# Shaping a minibinder against a DivIVA domain protein

The target is a DivIVA domain-containing protein from Kroppenstedtia, and the sequence used here may be just one domain of it. Its binding site is mostly helical, with some loop residues, and mixes hydrophobic side chains with polar and charged ones.

Target sequence: MLTLLDLHNQEFRRAFRGYDCEEVDTYMVQVIESYEIMTRRADWSLEQGVPVTAEGKRLLSPLEIHNQEFKRKFRGYDMDHVNDFLDRVIQSMEQLIQEKDNS

Starting minibinder, 78 residues: DEEIEGLSPKSRELVKKVLEAFPNFGESDLLDIYRALAALFAENGGSVSEYAKALKALRRILRKYLKKKKEEEKKKKQ

Here is the predicted structure of the unmutated complex.
């Protein structure tokens, strides 16, 4: 399972054709925010498959991350590298959701 | 300094404030440092794009510092 520090420390290599770096960087901020809440707080729950805090703040779900699309840019982030890491985030989030349901 | 030149004046100020709050940090402090930046951006308002740029700059500064500190500790143990 990924740690919050793993998400903060992740760097993506560049490729000739890749994802827009700014879009990936901005999206990763949102991923980190959701992951921090899901790992640190106990007051979130699932509403129709989406994690939601007690205040009603909607967090990123595994499905949303799976479906996220990024613009293509010359010398952007390596698409396979980004996709592989996001798949690991999805797997970790699914484990957190499973552990929440078993509580 | 080089890492923050691409940031807005406000974002540079916030990154500097975080660094001043943690003048002699190690790896165990990293999450607290990142949380401090998040808190400052939440208090001062700013776009997600500006925060993402600031966070990236902060990460690079933190990595440089820790690499240098680790190299200096190696030299002292010789």
């Amino acid at each position: 399972m990924l740690t919050l520090l793993d998400l903060h420390n992740q760097e993506f290599r560049r490729a000739f054709r890749g994802y827009d770096c700014e879009e990936v960087d901005t999206y990763m901020v949102q991923v980190i925010e959701s992951y921090e809440i899901m790992t640190r707080r106990a007051d979130w729950s699932l509403e129709q498959g989406v994690p939601v805090t007690a205040e009603g703040k909607r967090l990123l779900s595994p499905l949303e991350i799976h479906n996220q699309e990024f613009k293509r840019k010359f010398r952007g982030y390596d698409m396979d590298h980004v996709n592989d890491f996001l798949d690991r985030v999805i797997q970790s989030m699914e484990q957190l959701i499973q552990e929440k349901d078993n509580s | 300094d080089e890492e923050i030149e691409g940031l807005s004046p406000k974002s540079r100020e916030l990154v500097k404030k975080v660094l001043e709050a943690f003048p002699n940090f190690g790896e165990s402090d990293l999450l607290d440092i990142y949380r401090a930046l998040a808190a400052l951006f939440a208090e001062n308002g700013g776009s997600v794009s500006e925060y993402a740029k600031a966070l990236k700059a902060l990460r690079r500064i933190l990595r440089k510092y820790l690499k240098k500190k680790k190299e200096e500790e190696k030299k002292k143990k010789q």

Every structure, and every gain, loss or lack of change in binding, is a computational estimate rather than a measurement.

At the start, the binder's helix 2 lies against target Leu4, Leu5, His8, Glu36 and Arg40. Its helix 3 runs past target Glu22, Asp25, Thr26 and Val29 toward Glu11. Each round begins from the best design so far and is compared with it. All substitutions are in the binder.

## Positions across the binder's helices

Round 1 makes L55A in helix 3, where Leu55 rests against target His8. The predicted effect on affinity is beneficial, and L55A is carried forward. Ala55 has no steady target contact, but binder Arg59 and Arg63 gain hydrogen bonds to the backbone of target Gln10 and Asn9, respectively, and binder Arg60 gains a salt bridge to target Glu11. Removing the leucine may let the helix settle into a better position for these arginines.

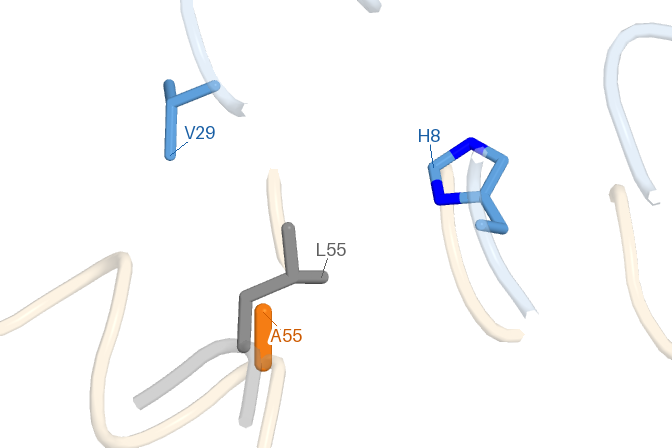
L55A near target His8 and Val29, with the old side chain gray, the new one orange and target residues blue. Here and below, any dashes link polar atoms that lie close in one sampled model; some don't hold up in repeat predictions, and the text doesn't count them.

Round 2 makes S11P in helix 1, where Ser11 has no lasting contact with the target. The binder is expected to bind about as well as before, and serine stays. Proline makes no steady contact either, probably because the position lies outside the interface.

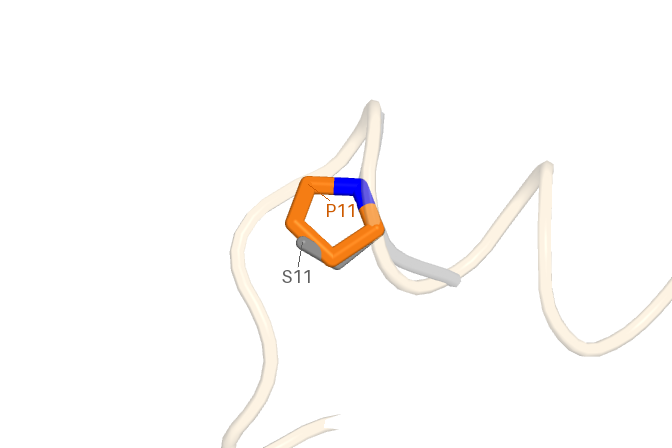
S11P, with no target residue close enough to be drawn.

Round 3 makes L31Y in helix 2, where Leu31 nestles against target Leu4 and Leu5. The substitution makes predicted binding weaker and is dropped. Tyr31 still touches Leu4 but leaves Leu5, leaning on target Arg40 and hydrogen bonding to it and to Glu36. These polar contacts apparently do not repay the loss of a close fit among leucines.

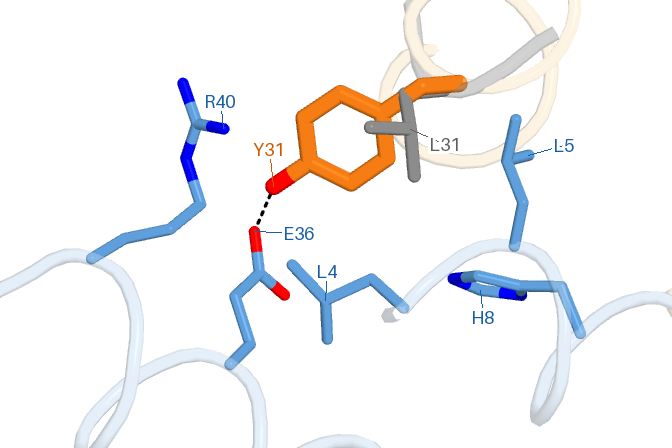
L31Y among target Leu4, Leu5, His8, Glu36 and Arg40.

Round 4 combines S49K and E71K in helix 3. Ser49 hydrogen bonds to target Glu22, while Glu71 has no steady target partner. The binder bearing both is predicted to engage the target about as tightly as the best design so far, so neither is kept. Lys49 lies against Glu22 and forms a salt bridge with it, and Lys71 finds no partner. One polar contact may simply have replaced another of similar worth.

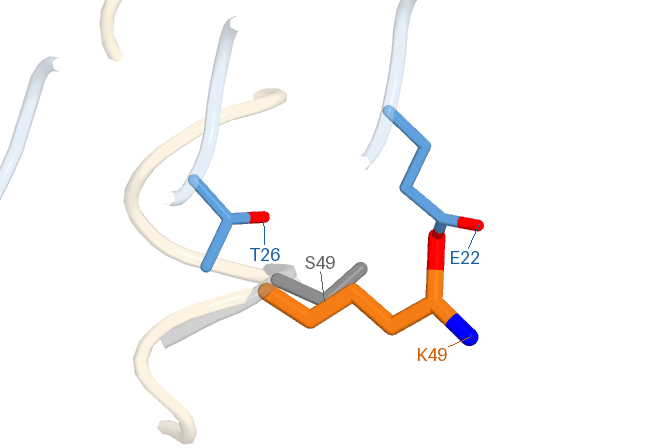
S49K beside target Glu22 and Thr26.

Round 5 makes S49Y, again replacing the serine that bonds to target Glu22. No real effect on affinity is expected, and serine remains. Tyr49 rests against Glu22 without the hydrogen bond, suggesting that this position tolerates quite different side chains.

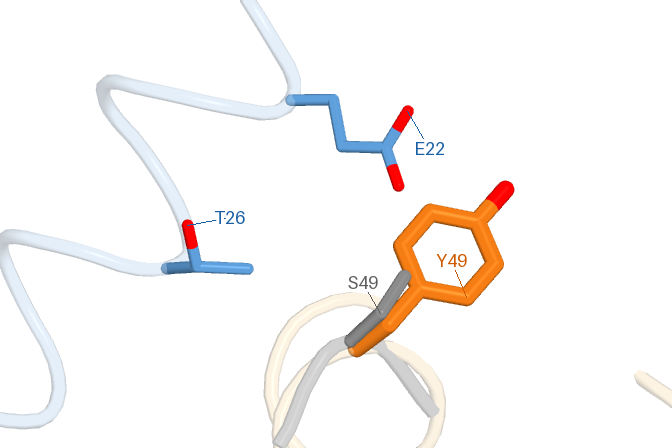
S49Y beside target Glu22 and Thr26.

## Facing the target's N-terminal stretch

Round 6 makes Y34F in helix 2. Tyr34 now lies against target Leu5 and His8 and hydrogen bonds to Asn9. The variant is predicted to bind far worse and is set aside. It cannot be placed on the target with confidence, so its contacts are unknown. Phenylalanine lacks only the hydroxyl, which points to the bond with Asn9 as important.

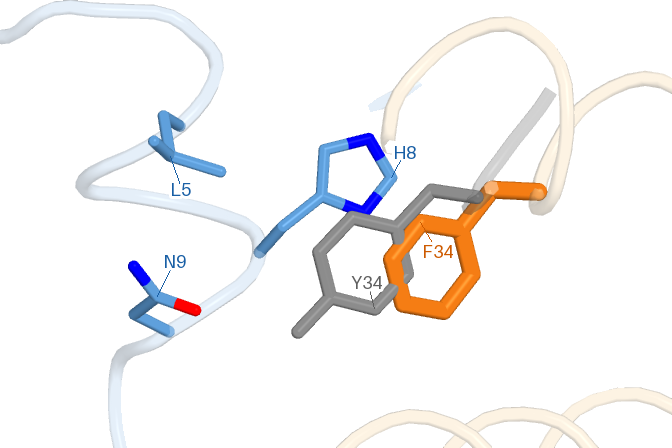
Y34F near target Leu5, His8 and Asn9.

Round 7 makes L31N, replacing the leucine that touches target Leu4 and Leu5. This makes computed binding much weaker, and leucine stays. No reliable bound arrangement emerges. Asparagine is close to leucine in size but polar, so it probably suits this hydrophobic patch poorly.

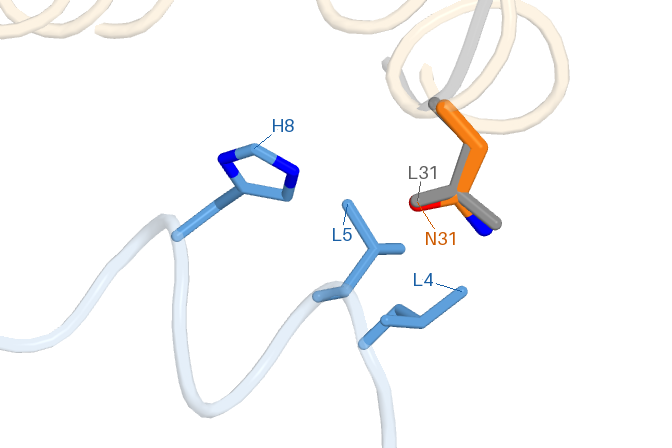
L31N near target Leu4, Leu5 and His8.

Round 8 makes R59Y in helix 3. Arg59 lies along target Asn9 and Glu11, hydrogen bonds to the Gln10 backbone and forms a salt bridge with Glu11. The binder bearing R59Y is predicted to hold the target far less tightly than the best design so far, so arginine is retained. The variant's placement is uncertain, but tyrosine lacks the positive charge and flexible reach that seem to suit this target loop.

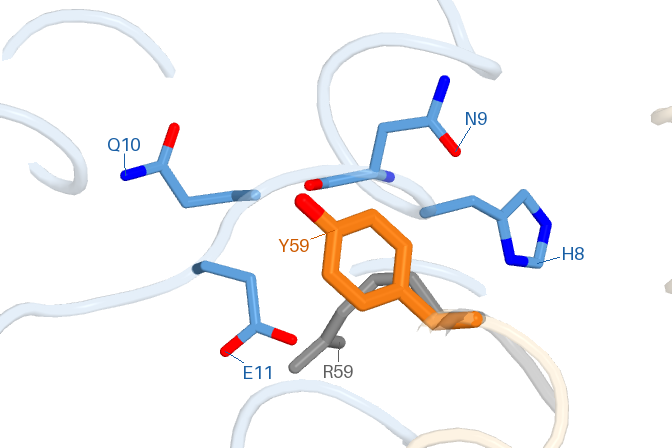
R59Y, laid onto the earlier design's pose, near target His8, Asn9, Gln10 and Glu11.

## The first turns of helix 3

Round 9 combines V48L and S49K. Val48 touches target Thr26 and Val29, and Ser49 bonds to target Glu22. The modelled effect on affinity is favorable, and both substitutions are carried forward. Leu48 keeps valine's contacts and also reaches target Gln30, while Lys49 rests against Glu22. The longer hydrophobic side chain is a plausible explanation, given the neutral rounds involving position 49, but V48L is not tested alone, so the gain belongs to the pair.

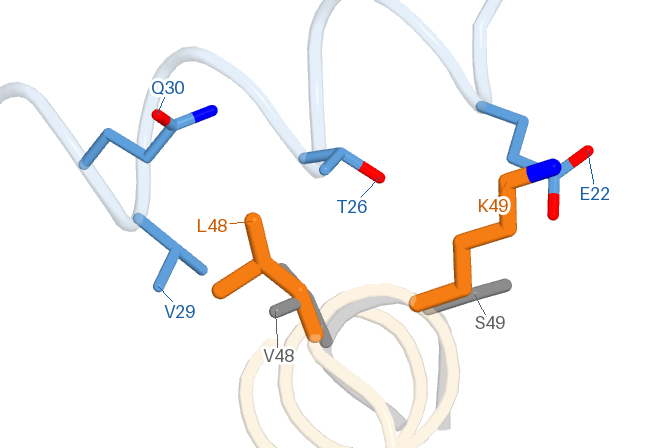
V48L and S49K against target Glu22, Thr26, Val29 and Gln30.

Round 10 makes A52R, where Ala52 sits against target Asp25. The binder is expected to bind much worse, and alanine stays. No trustworthy complex is obtained. Although arginine could in principle pair with the nearby acidic residues, there is probably too little room for it between the helices.

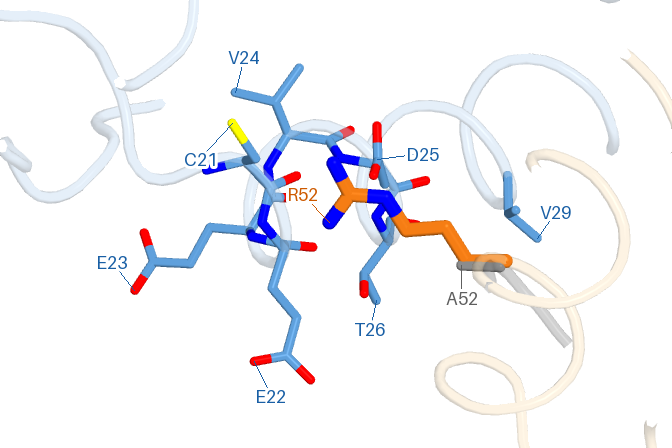
A52R, laid onto the earlier design's pose, near target residues including Glu22, Asp25, Thr26 and Val29.

## Helix 2 and the outer contacts of helix 3

Round 11 combines R35H in helix 2 with R63N in helix 3. Arg35 forms a salt bridge with target Glu36 and lies against the like-charged Arg40. Arg63 bonds to the backbone of target Asn9 and meets Glu11 through packing and a salt bridge. Together the substitutions make predicted binding weaker, and both are dropped. His35 touches and hydrogen bonds to Glu36, Asn63 only grazes Asn9, and binder Tyr34 loses its contacts with target Leu5 and Asn9. The lost salt bridges may contribute, but neither substitution can be singled out.

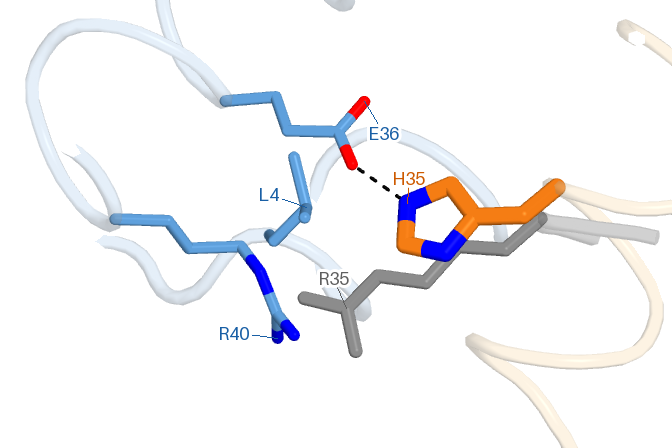
R35H near target Leu4, Glu36 and Arg40.

Round 12 makes Y34N, replacing the tyrosine that touches target Leu5 and His8 and bonds to Asn9. This binder is computed to engage the target far less tightly than the best design so far and is discarded. It has no dependable bound position. Asparagine can hydrogen bond, but probably cannot match tyrosine's reach or the packing of its ring.

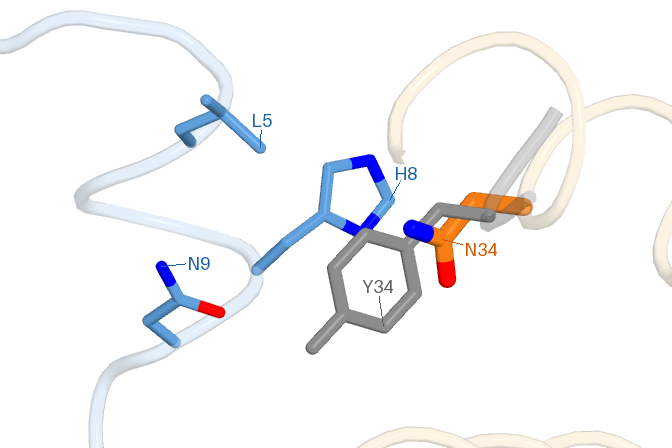
Y34N near target Leu5, His8 and Asn9.

Round 13 pairs Y34F with L48K. Tyr34 has those same partners, and Leu48 covers target Thr26, Val29 and Gln30. The expected effect on affinity is detrimental, and neither is kept. Phe34 still touches target Leu5 and His8 but lacks the bond to Asn9. Lys48 retains Val29 and Gln30, loses Thr26 and forms a salt bridge with target Glu33. The result fits a role for the tyrosine hydroxyl, though it leaves the lysine's own effect unresolved.

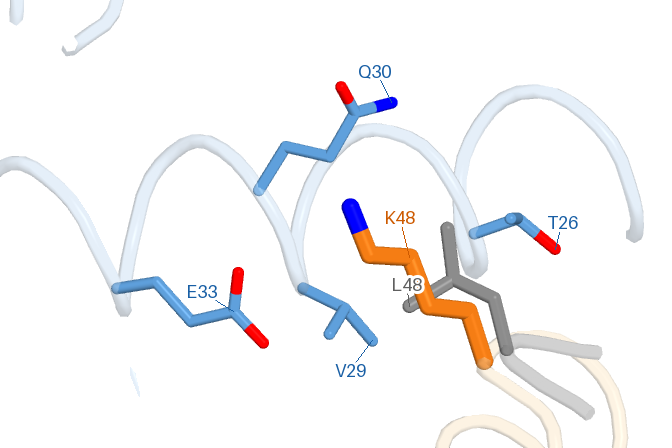
L48K near target Thr26, Val29, Gln30 and Glu33.

Round 14 makes L31K. In the best design so far, Leu31 rests on target Leu4. The substitution is predicted to make the binder bind far worse, so leucine remains. Lys31 touches target Leu5 instead, and binder Tyr34 loses its bond to target Asn9. As with tyrosine and asparagine here, a polar group seems ill suited to the target's leucine patch.

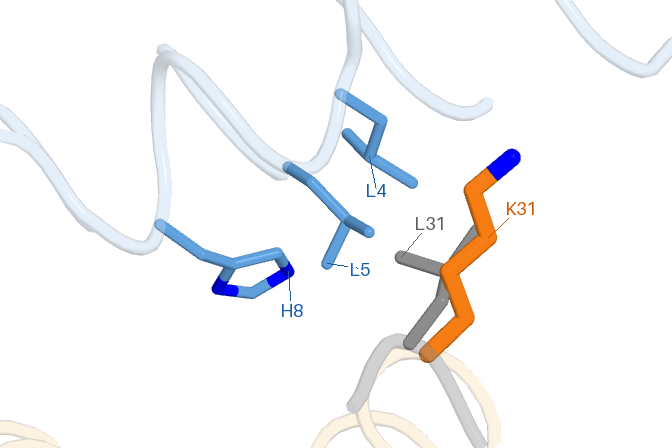
L31K near target Leu4, Leu5 and His8.

## Around the target's His8 and Val29, and a binder loop

Round 15 makes A52V at the helix 3 alanine facing target Asp25. It makes modelled binding much weaker and is not kept. Val52 still touches Asp25, and binder Arg59 gains a bond to the backbone of target His8. However, binder Leu48 loses target Gln30, Arg60 its salt bridge to target Glu11, and Arg63 its bond to the target Asn9 backbone. Even modest added bulk appears to shift the helix, in keeping with the arginine result at position 52.

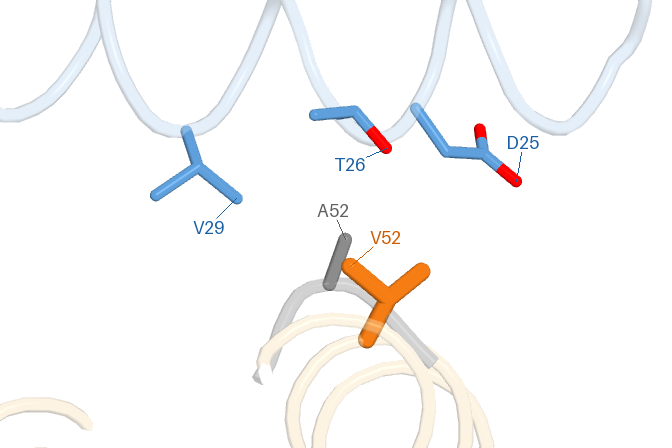
A52V against target Asp25, Thr26 and Val29.

Round 16 makes L30Q in helix 2, where Leu30 touches target Leu5. The binder bearing L30Q is predicted to engage the target more tightly than the best design so far and takes its place. Gln30 keeps the Leu5 contact and adds a hydrogen bond to target Asn9. Its methylene groups likely preserve the packing while its amide reaches a polar partner.

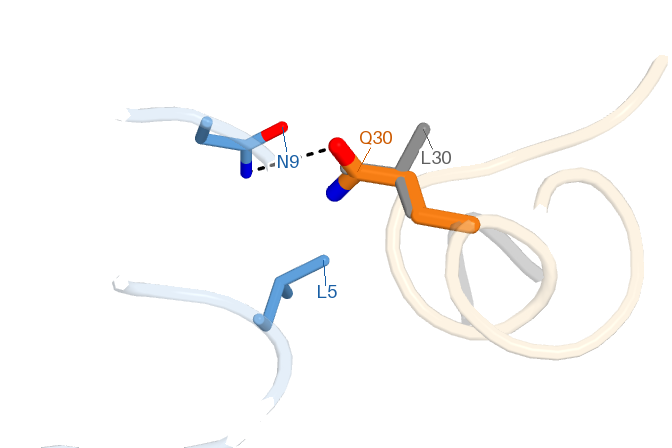
L30Q beside target Leu5 and Asn9.

Round 17 makes A55H in helix 3, where Ala55 has no steady target contact. The computed effect on affinity is beneficial, and A55H is carried forward. His55 hydrogen bonds to target His8 and lies against both His8 and Val29. Binder Ala52 also gains contact with Val29, while Arg59 loses its bond to the target Gln10 backbone. Since alanine outperforms leucine and histidine outperforms alanine, size alone cannot explain this position. A flat, polar ring probably complements His8 better than a branched hydrocarbon does.

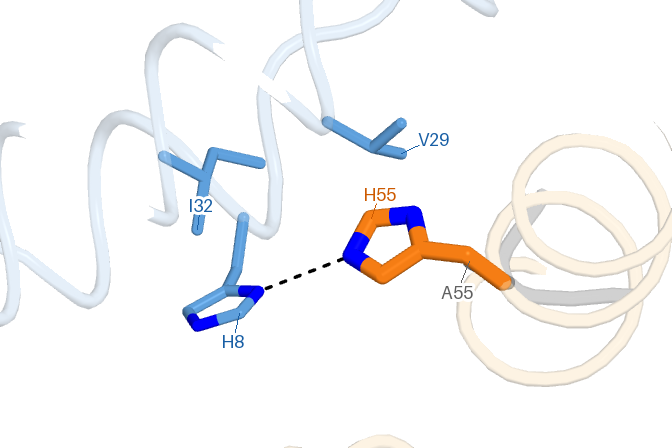
A55H near target His8, Val29 and Ile32.

Round 18 makes G46L in the loop before helix 3, where Gly46 has no persistent target contact. The binder is expected to bind much as before, and glycine stays. Leu46 finds no steady partner either, so its added hydrophobic surface seems to go unused.

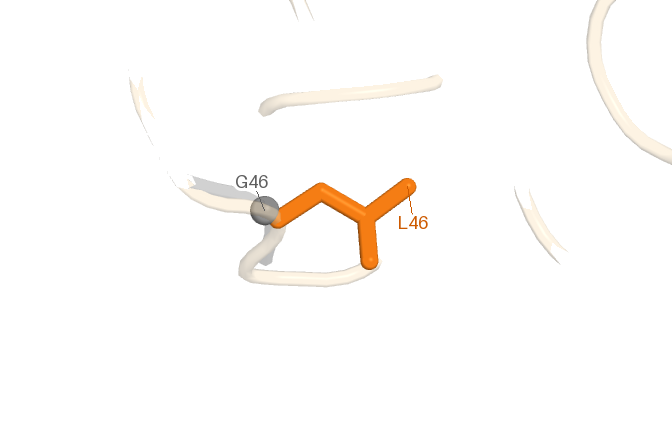
G46L, with no target residue close enough to be drawn.

## The whole interface

The best design overall comes from round 17. It carries L30Q, V48L, S49K and L55H relative to the start, and it is predicted to bind far better, with a confidently modelled interface.

Final sequence: DEEIEGLSPKSRELVKKVLEAFPNFGESDQLDIYRALAALFAENGGSLKEYAKAHKALRRILRKYLKKKKEEEKKKKQ

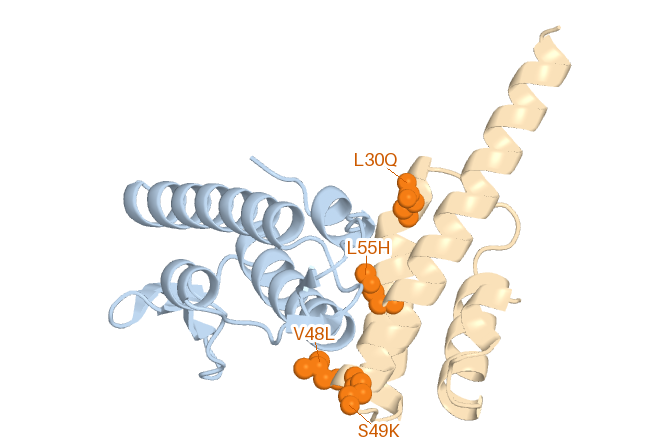
The final complex, with the target pale blue, the binder pale orange and side chains that differ from the start as orange spheres.

On binder helix 2, the predictions favor leucine at 31 against target Leu4 and Leu5. Beside it, they favor side chains that both pack and hydrogen bond: binder Tyr34 and Gln30 each touch target Leu5 and bond to Asn9. On helix 3, they favor a small alanine at 52 and a histidine at 55 facing target His8 and Val29, with binder Leu48 and Lys49 supported as a pair.

Around this core, the favored design meets the target's acidic residues with positive charge. Binder Arg59, Arg60 and Arg63 pair with target Glu11, Lys49 and Lys53 with target Glu22, Lys56 with target Asp25, and Arg35 with target Glu36. The evidence is clearest for Arg59, whereas position 49 appears tolerant.

The predictions argue against polar or charged side chains at binder position 31, added bulk at 52, loss of the hydroxyl or ring at 34, tyrosine in place of Arg59, and giving up Arg35 and Arg63 together. The substitutions tried away from the interface bring no predicted gain.